Q: What can an antibody do with an arginine that stands on a helix, within reach of both of its chains at once?

A: It can offer acid to the side chain and hydrogen bonds to the backbone, and the starting design does both. The target is a DUF5659 domain-containing protein from Desulfosarcina alkanivorans, and the binder is an antibody Fv. Structures and outcomes alike are computed, not measured: every effect on binding comes from a model that predicts the complex and scores its interface. Residues are numbered straight along each chain.

Target sequence: MSVQSQRLETTDIYKSAVFLCNGGRLAGVRFKERKRGIVSFLIEGDGILQVDLDYRNGSAQVNALQLRHTLNHLRDVLFTRLREQGERKHGNRTGGHRSGQAY

Starting design, heavy chain then light chain: VH: QVQLLESGGKLVKPGGSLRLSCAASGFTISSSSMIWIRQAPGKGLEWISYISKSGDYIIYADSLMGRFTISRDNAKNSLYLQMNSLRTEDTAVYYCAREHVGKDKDTGQLKYDVHWGQGTLVTVSS VL: DIVMTQSPLSLPVTPGEPASISCRSSQSLLFQFGMQLLEWYLQKPGQSPQLLIYLASNRASGVPDRFSGSGSGTDFTLKISRVEAEDAGVYYCMQDLDHPPTFGGGTKVEIK

Modelled complex:
């Protein structure tokens, strides 16, 4: 299997945490619908397809304490982004509401 | 120690304009999201406006759309509220506030604080 | 806008006794991962408001443990286990699920 940096988007915090425990990196958070609490995590890393397969097959391995800390970290990142409301615009509609832009 | 000091509140006539200032000390204003909140005499709190840490996201209360403008000057470490077309119902004490999210160095737990200024009184009256 | 309704409007309390304040929202305040986007503030007489509770149940820095927040969805409660004289003031709940954030009408706690 060729090793290639890939980018996956998921709304599943547990899957996100498993990716992060297995060498993935958090590339960002996207607000799809803030009012409904729909947020996705953007994950990058080498071998993410293999980790996804292992997860779906029930063979993914994580340290339990590491998983707990990673889940808490993801929650904290999300809370921080909600308070900053500085989600980057990517040319498509974001989940945030904008009114008057500051320079 | 974090401090916020509002100024510029005074008596103005309906239809007039006024700019409020909020001087920040003890932190760099561009490191935090900033908020204006007001309180009419004897009434509750009303959220007015917000500017994100980056400055890219600004919110106004719907009832104020088009009349008020939030801005900041990072070089002066100050937040501003430009108020135009003032009405008697805009009479209130105006507060600026700072949101800060971090982690407790000792416990690693999420730390969230909101620091308020002392307020400045705006009176809109004939 | 999300409407926030507090009860009671006024709450006389004897020092040392418990107090309980209710806040209801017109919409669920539940966000992902169990986060309830509700805050409690106290405004003591002649002072600016101060944050007491965030995410429905987390105490802000320096807030005594006699203050506790609970609830989920649309129904939230702030409890003071043993009221002290310094707890007098107006308590506000606030939602930050939907913009603009909105406050409840306030509950005035008076020490008798």
């Amino acid at each position: 299997m060729s090793v290639q940096s890939q980018r996956l988007e998921t709304t599943d915090i547990y899957k996100s945490a498993v990716f992060l425990c297995n060498g993935g990196r958090l590339a960002g958070v996207r607000f799809k619908e803030r009012k409904r609490g729909i947020v996705s995590f953007l994950i990058e890393g080498d071998g993410i397809l293999q980790v996804d397969l292992d997860y779906r097959n029930g063979s993914a391995q994580v340290n339990a304490l590491q998983l707990r800390h990673t889940l808490n970290h993801l929650r904290d990142v999300l809370f921080t982004r909600l308070r900053e409301q500085g989600e980057r615009k990517h040319g498509n509609r974001t989940g945030g509401h904008r009114s008057g832009q500051a320079y | 120690q974090v401090q916020l000091l509002e100024s510029g509140g005074k008596l103005v006539k309906p239809g007039g304009s006024l700019r409020l200032s909020c001087a920040a000390s003890g932190f760099t204003i561009s490191s935090s999201s900033m908020i204006w909140i007001r309180q009419a005499p004897g009434k509750g709190l009303e959220w007015i406006s917000y500017i994100s840490k980056s400055g890219d996201y600004i919110i106004y209360a719907d009832s104020l759309m088009g009349r008020f403008t939030i801005s900041r000057d990072n070089a002066k470490n100050s937040l501003y509220l430009q108020m135009n077309s003032l009405r008697t119902e805009d009479t209130a004490v105006y507060y600026c506030a700072r949101e800060h999210v971090g982690k407790d160095k000792d416990t690693g737990q999420l730390k969230y604080d909101v620091h308020w200024g002392q307020g400045t009184l705006v009176t809109v009256s004939s | 806008d999300i409407v926030m309704t507090q009860s009671p409007l006024s709450l006389p309390v004897t020092p040392g006794e418990p107090a309980s304040i209710s806040c209801r929202s017109s919409q669920s305040l539940l966000f992902q991962f169990g986060m309830q986007l509700l805050e409690w503030y106290l405004q003591k007489p002649g002072q600016s408001p101060q944050l007491l509770i965030y995410l429905a149940s987390n105490r802000a820095s320096g807030v005594p443990d006699r203050f506790s927040g609970s609830g989920s969805g649309t129904d939230f409660t702030l409890k003071i286990s043993r009221v002290e004289a310094e707890d007098a003031g107006v308590y506000y709940c606030m939602q930050d699920l939907d913009h603009p954030p909105t406050f409840g009408g306030g509950t005035k706690v008076e020490i008798k």

The arginine is target Arg83. Heavy-chain Glu99 and light-chain Glu39 and Asp96 form salt bridges with it, while heavy-chain Ser33 and Tyr50 hydrogen-bond to its backbone. Beside it lies a greasy surface that includes target Leu78, Phe79 and Leu82. Basic residues such as target Arg34 and Lys35 border the site, and a flexible-looking loop runs on from Gln85.

Q: The first variant pairs heavy-chain Y57D, in CDR-H2, with light-chain P101H, in CDR-L3. Tyr57 packs against target Gln85 and hydrogen-bonds to it; Pro101 has no steady contact. What follows?

A: The variant far outperforms the parent sequence in silico, and both mutations are carried forward. The pose shifts. Asp57 now packs against target Gly86 and hydrogen-bonds to its backbone, while His101 only grazes Arg34. Two heavy-chain salt bridges, Glu99 to Arg83 and Lys103 to Asp76, disappear. An acid may suit this arginine-rich neighbourhood, but the two mutations are not separated.

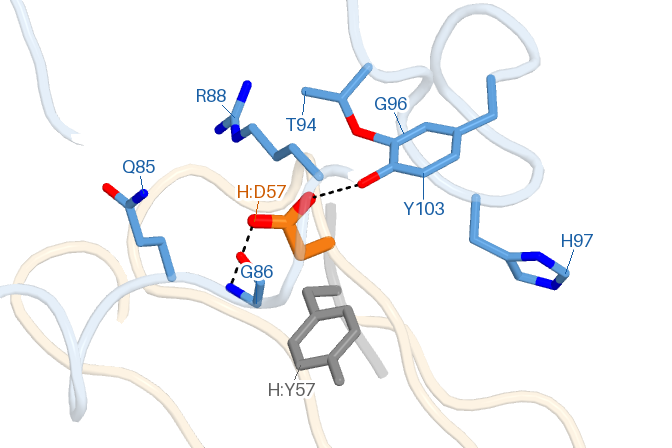
Heavy-chain Y57D beside target Gln85 and Gly86, with the old side chain in gray, the new one in orange and target residues in blue. Throughout, dashed lines are the polar contacts of just the one model drawn; a bond that most other predictions lack is treated as absent in the text.

Q: Heavy-chain I58F enlarges a neighbouring CDR-H2 side chain. Ile58 packs on target His97. Does an aromatic ring change the picture?

A: Hardly: the modelled interface neither improves nor deteriorates, and the parent sequence stays. Phe58 packs on target Ser99 and Gly100 instead. One small patch is exchanged for another, which may be why the balance holds.

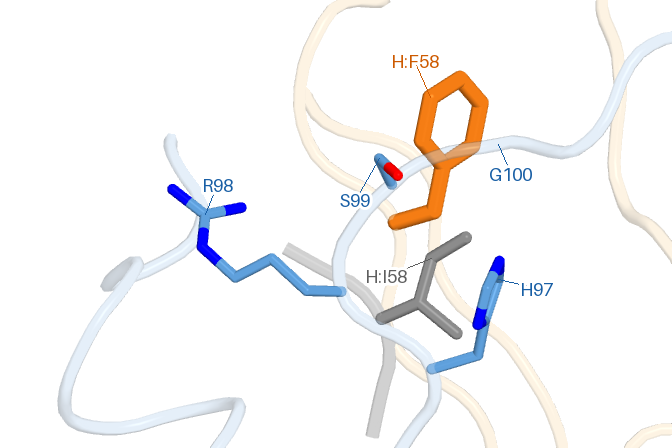
Heavy-chain I58F near target His97, Ser99 and Gly100.

Q: Light-chain F31L acts in CDR-L1, where Phe31 packs on target Phe31, Gly37, Val39, Leu78 and Leu82. What happens when the ring becomes a leucine?

A: The modelled interface improves plainly, and Leu31 joins the parent sequence. It keeps all those contacts except target Phe31. Nearby, light-chain Gln32 reaches Ile13 and light-chain Phe33 reaches Leu71. Leucine is still nonpolar, so it suits a greasy surface, but the contacts don't say clearly why it does better than phenylalanine.

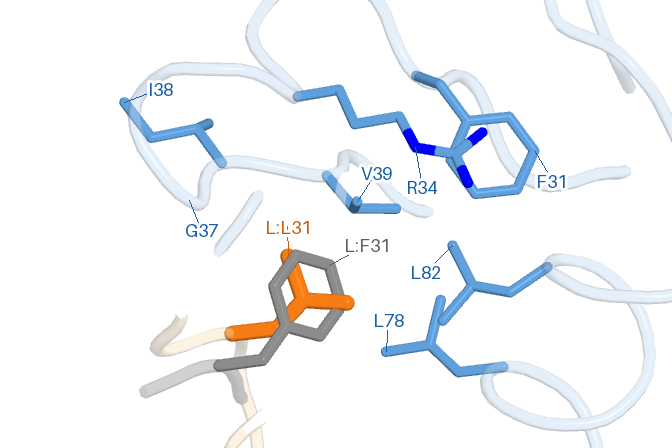
Light-chain F31L against target Gly37, Val39, Leu78 and Leu82.

Q: The next variant joins heavy-chain L110G, in CDR-H3, to light-chain L30K, in CDR-L1. Leu110 packs on target Asp76 and Phe79; Leu30 just brushes Gly37. How does the pair fare?

A: It is predicted to impair binding severely, so neither mutation is kept. The model doesn't settle on a trustworthy placement, and no new contacts can be read. Both mutations remove a nonpolar side chain, a plausible handicap, but this variant cannot divide the blame.

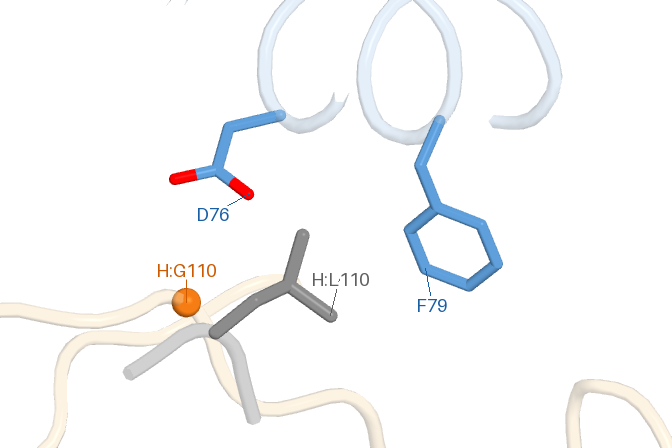
Heavy-chain L110G laid onto the earlier design's pose, near target Asp76 and Phe79.

Q: Heavy-chain K103H, in CDR-H3, comes with light-chain Q27W, in CDR-L1. In the parent sequence's current model, Lys103 has a salt bridge with target Asp76, and Gln27 packs on Lys35 and hydrogen-bonds to its backbone. Do the replacements serve as well?

A: No, the variant underperforms in silico, and the parent sequence is unchanged. His103 packs on Asp76 and hydrogen-bonds to it, while Trp27 keeps both of Gln27's contacts. The pose shifts, and heavy-chain Asp57 loses its hydrogen bond to Gly86. Histidine carries less positive charge than lysine, which may weaken its pairing with an acid, though Trp27 could also contribute.

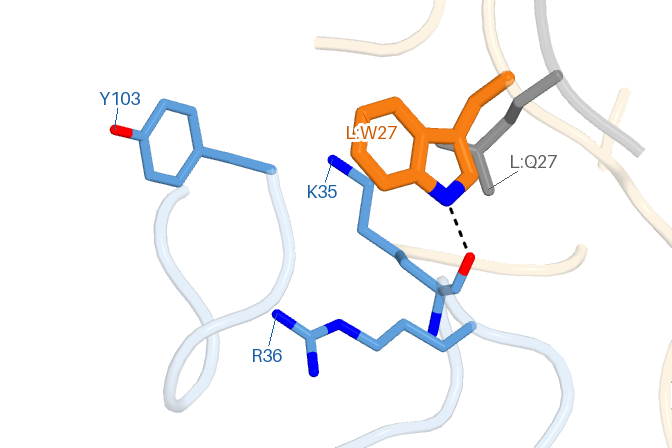
Light-chain Q27W near target Lys35 and Arg36.

Q: Heavy-chain S52Y, in CDR-H2, arrives with K103R, in CDR-H3. Ser52 only skims target Glu84, Gln85 and Gly86; Lys103 holds its salt bridge with Asp76. What does the model make of two larger side chains?

A: They are expected to help, by a plain margin, and both enter the parent sequence. Tyr52 packs across target Arg83, Glu84, Gln85 and Gly86. Arg103 keeps the salt bridge and also packs on Asp76. Heavy-chain Tyr50 and Asp57 each lose a backbone-directed hydrogen bond. The broader surface of tyrosine may account for some of the gain, but the pair shares the credit.

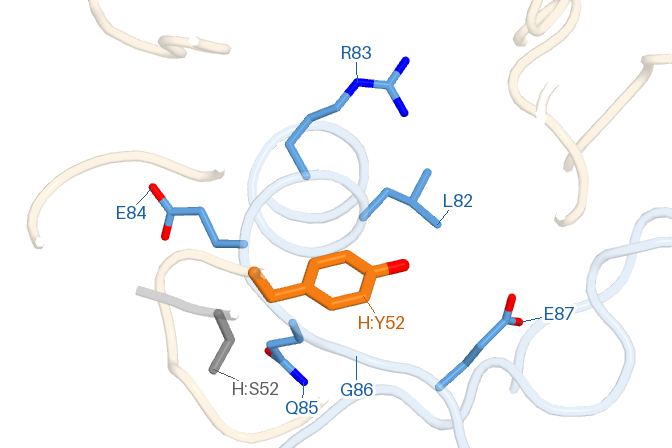
Heavy-chain S52Y over target Arg83, Glu84, Gln85 and Gly86.

Q: Light-chain Q32P, in CDR-L1, is combined with H99D, in CDR-L3. Gln32 hydrogen-bonds to the backbones of target Thr11 and Val39 and packs on Ile13, Ile38 and Val39; His99 has no steady contact. Can proline stand in for glutamine?

A: The variant scores level with the parent sequence, which stays in place. Pro32 packs on target Val39 and Leu78, and Asp99 touches nothing steadily. Proline's nonpolar contact may offset the lost hydrogen bonds.

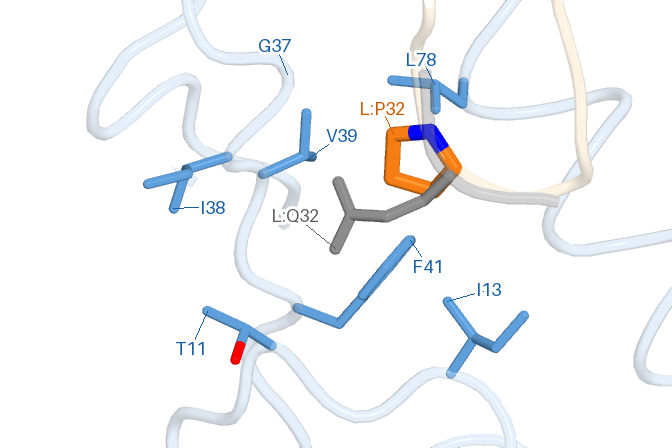
Light-chain Q32P near target Thr11, Ile13, Val39 and Leu78.

Q: Heavy-chain Y112L removes a CDR-H3 ring that packs on target Phe79 and Arg83. Is the ring needed?

A: Apparently not, since predicted binding is essentially unchanged; the parent sequence keeps Tyr112. Leu112 still packs on Arg83 but not on Phe79, and heavy-chain Glu99 now packs on Arg83 too. A nonpolar side chain of moderate size may be enough here.

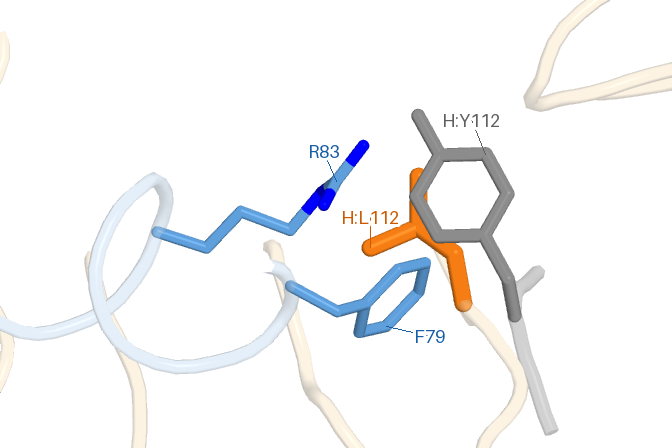
Heavy-chain Y112L beside target Phe79 and Arg83.

Q: Heavy-chain L110G returns, this time alone. Leu110 again packs on target Asp76 and Phe79. What does the single mutation show?

A: The modelled interface deteriorates badly, and Leu110 remains. Gly110 scarcely meets Asp76, the pose shifts, and light-chain Phe33 loses Leu74. Glycine has no side chain to cover Phe79, a likely reason. This mutation alone is therefore enough for a large predicted loss, although the effect of L30K stays unknown.

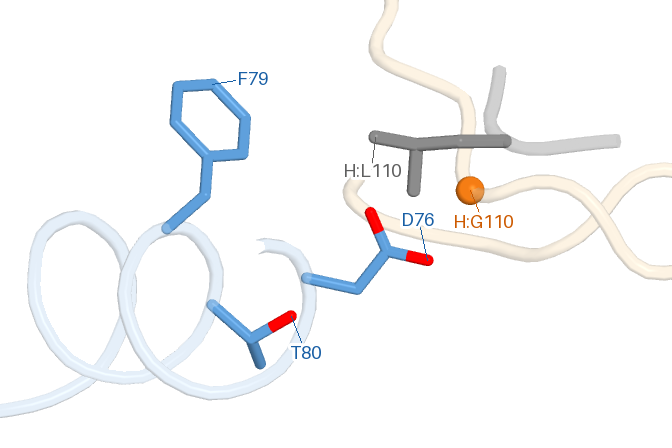
Heavy-chain L110G near target Asp76, Phe79 and Thr80.

Q: Heavy-chain I59R, in CDR-H2, is joined by light-chain Y54S, in the framework. Ile59 has no steady contact, whereas Tyr54 packs on target Phe79. Which way does the balance tip?

A: Downward: the pair is predicted to impair binding, and it is dropped. Arg59 barely reaches Gln85, and Ser54 contacts nothing steadily. The pose shifts, and heavy-chain Tyr52 no longer packs on Arg83. Serine is too small and polar to replace an aromatic contact with Phe79, but Arg59 may share the blame.

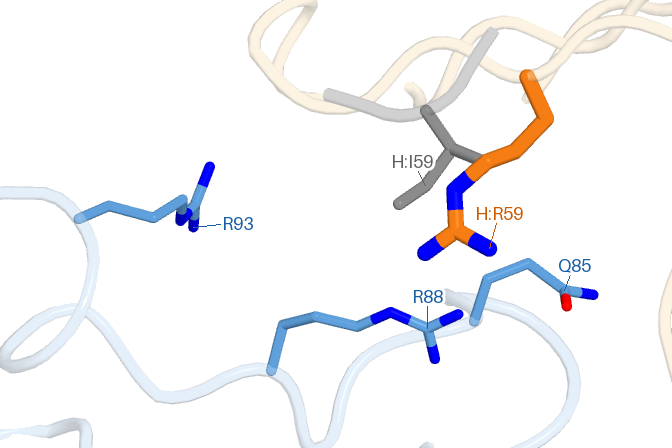
Heavy-chain I59R near target Gln85, Arg88 and Arg93.

Q: Light-chain Q32P is tried again, now with L97Y in CDR-L3. Gln32 has the contacts described before; Leu97 packs on target Arg34 and Lys35, and its backbone hydrogen-bonds to Arg34. What does the new partner bring?

A: The variant outperforms the parent sequence in silico by a plain margin, and both mutations are carried forward. Pro32 packs on Val39 and Leu78. Tyr97 keeps the backbone hydrogen bond, and its side chain adds others to the backbones of Arg34, Lys35 and Gly37. Leucine's side chain cannot form such bonds, so Tyr97 is the likelier source of the gain, though it is not tested alone.

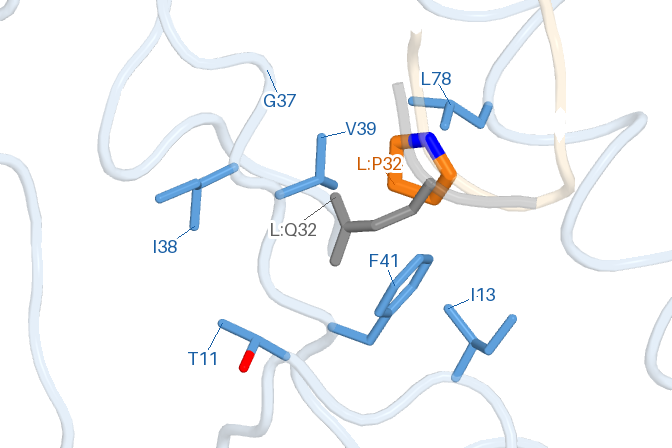
Light-chain Q32P near target Ile13, Val39 and Leu78.

Q: Light-chain M35V, in CDR-L1, is paired with Y97L, in CDR-L3. Met35 packs on target Arg75, Leu78 and Phe79; Tyr97 has the hydrogen bonds just described. Can smaller, simpler side chains hold on?

A: The variant falls far below the parent sequence in silico, which therefore stands. Val35 loses Phe79, and Leu97 merely skims Lys35. The pose shifts as well. Lost reach and lost hydrogen bonding both look costly, but their shares cannot be told apart.

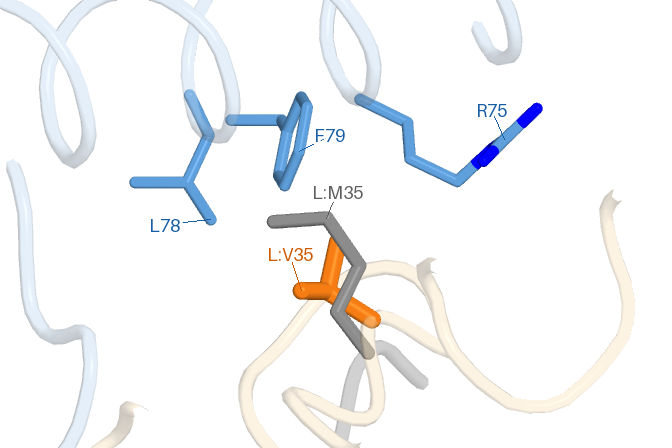
Light-chain M35V near target Arg75, Leu78 and Phe79.

Q: Light-chain L31Y revisits CDR-L1. Leu31 now packs on target Phe31, Gly37 and Leu82. What can tyrosine add?

A: It is predicted to improve binding plainly, and Tyr31 becomes part of the parent sequence. The new side chain packs on Gly37, Val39, Leu78 and Leu82 and hydrogen-bonds to the backbone of Arg34. Tyrosine probably succeeds by joining aromatic contact to a polar group.

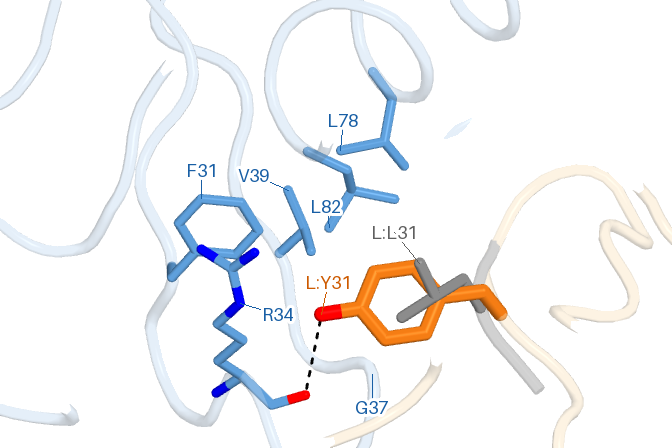
Light-chain L31Y near target Arg34, Gly37, Val39 and Leu82.

Q: Light-chain Y31F and F33L change two CDR-L1 rings together. Tyr31 has the contacts just given; Phe33 packs on target Ile13, Phe41, Leu74, Arg75 and Leu78. Are both side chains replaceable?

A: Not as a pair: the modelled interface deteriorates plainly, and both mutations are rejected. Phe31 keeps broad packing but loses the hydrogen bond to Arg34, while Leu33 loses Phe41. The missing polar group is a reasonable suspect, with the smaller Leu33 another.

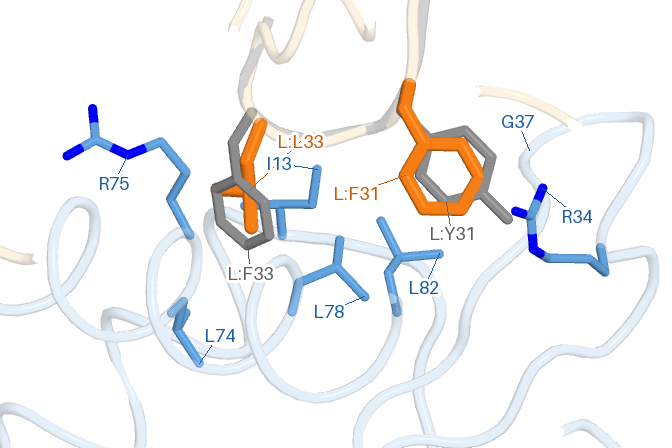
Light-chain Y31F and F33L near target Ile13, Arg34, Leu74 and Leu78.

Q: Light-chain M35W puts a large ring where Met35 packs on target Arg75, Leu78 and Phe79. Does more surface mean a better fit?

A: Here it is expected to hurt, and heavily, so Met35 stays. Trp35 keeps every old contact and adds Leu82, yet light-chain Leu37 loses Leu82 and light-chain Asp96 no longer packs on Arg83. The bulk of tryptophan may crowd its neighbours.

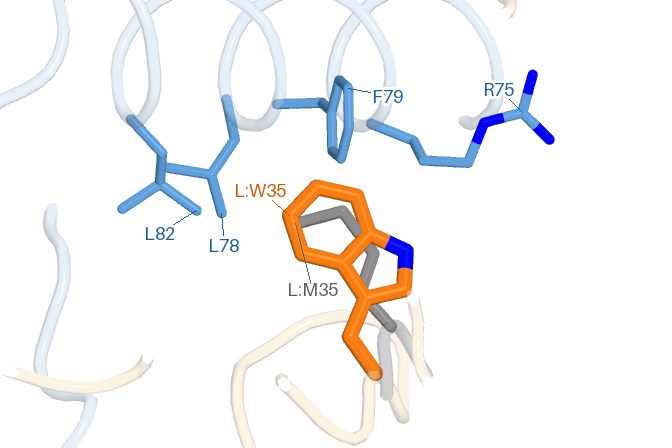
Light-chain M35W near target Arg75, Leu78, Phe79 and Leu82.

Q: Heavy-chain I59S, in CDR-H2, is combined with light-chain D98Q, in CDR-L3. Ile59 now packs on target Gly96, and Asp98 packs on Lys35. Are these contacts essential?

A: The model sees no real difference, and the parent sequence is retained. Ser59 makes no steady contact, while Gln98 still packs on Lys35. A neutral polar side chain may be adequate beside that lysine.

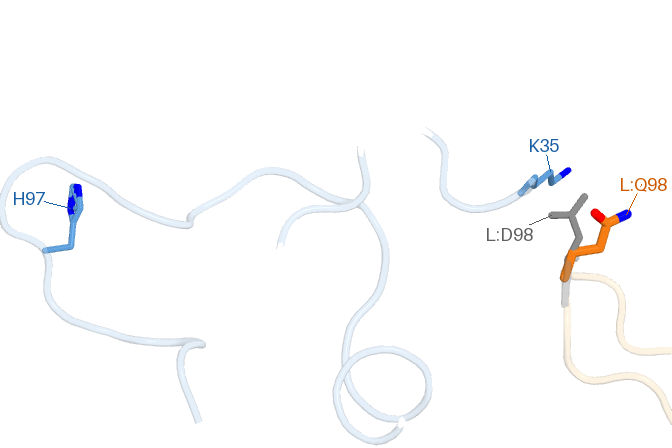
Light-chain D98Q near target Lys35 and His97.

Q: Light-chain L55Y enlarges a CDR-L2 side chain that packs on target Phe79. Is a ring welcome there?

A: No, the variant underperforms in silico, and Leu55 is kept. Tyr55 still packs on Phe79, and light-chain Tyr97 even gains Arg36. The listed contacts don't explain the loss.

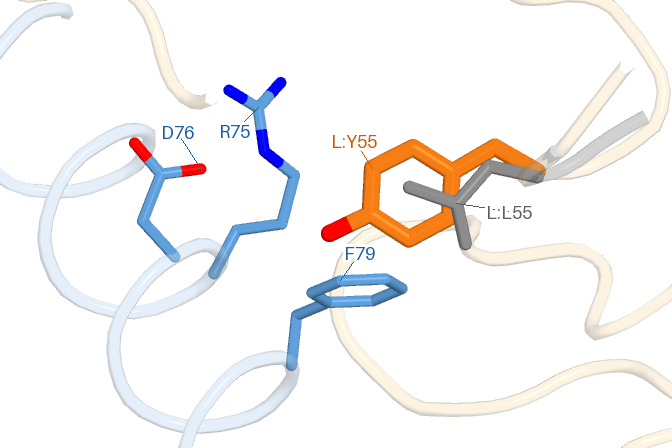
Light-chain L55Y near target Arg75, Asp76 and Phe79.

The overall best is thus the parent sequence that gained light-chain L31Y. It far outperforms the starting design in silico, and its modelled interface is confident.

Final design, heavy chain then light chain: VH: QVQLLESGGKLVKPGGSLRLSCAASGFTISSSSMIWIRQAPGKGLEWISYIYKSGDDIIYADSLMGRFTISRDNAKNSLYLQMNSLRTEDTAVYYCAREHVGRDKDTGQLKYDVHWGQGTLVTVSS VL: DIVMTQSPLSLPVTPGEPASISCRSSQSLLYPFGMQLLEWYLQKPGQSPQLLIYLASNRASGVPDRFSGSGSGTDFTLKISRVEAEDAGVYYCMQDYDHPHTFGGGTKVEIK

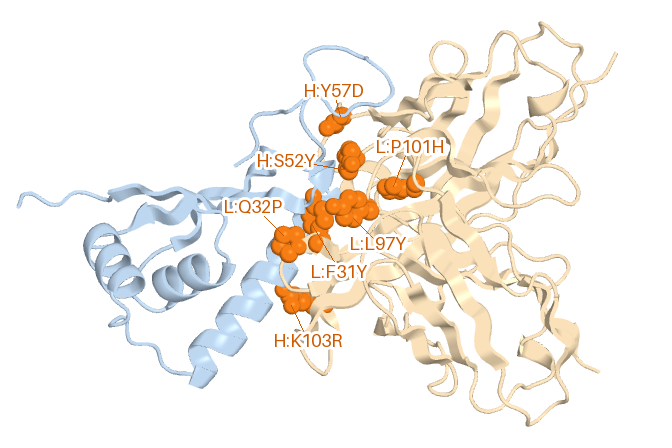
The whole final complex, with the target in pale blue, the binder in pale orange and the side chains that differ from the start as orange spheres.

Q: What, then, does this target want from a binder?

A: The predictions favor a greasy centre with polar contacts around it. Heavy-chain Leu110 should stay nonpolar against target Phe79, because glycine alone costs a great deal. Light-chain Met35 seems to need a flexible, medium-sized side chain: tryptophan fails alone, and valine fails in company. Light-chain Leu55 is better left as leucine than made tyrosine.

Around the centre, tyrosine does well where it can both pack and hydrogen-bond. At light-chain position 31 it is favored over leucine, and at light-chain position 97 it looks favored too, though always with a companion mutation. Heavy-chain Tyr52 and Arg103 improve the prediction together, the arginine facing target Asp76; histidine there belongs to a weaker pair. Heavy-chain Asp57 is promising near target Gly86, but its gain is shared with light-chain His101. For target Arg83, the final model keeps light-chain Asp96 as an acidic partner, a position no variant tests.

Heavy-chain positions 58 and 112 tolerate the changes tried, so they offer room for other aims. The predictions advise against emptying the contact with Phe79, crowding light-chain position 35, or assuming that a larger side chain always helps.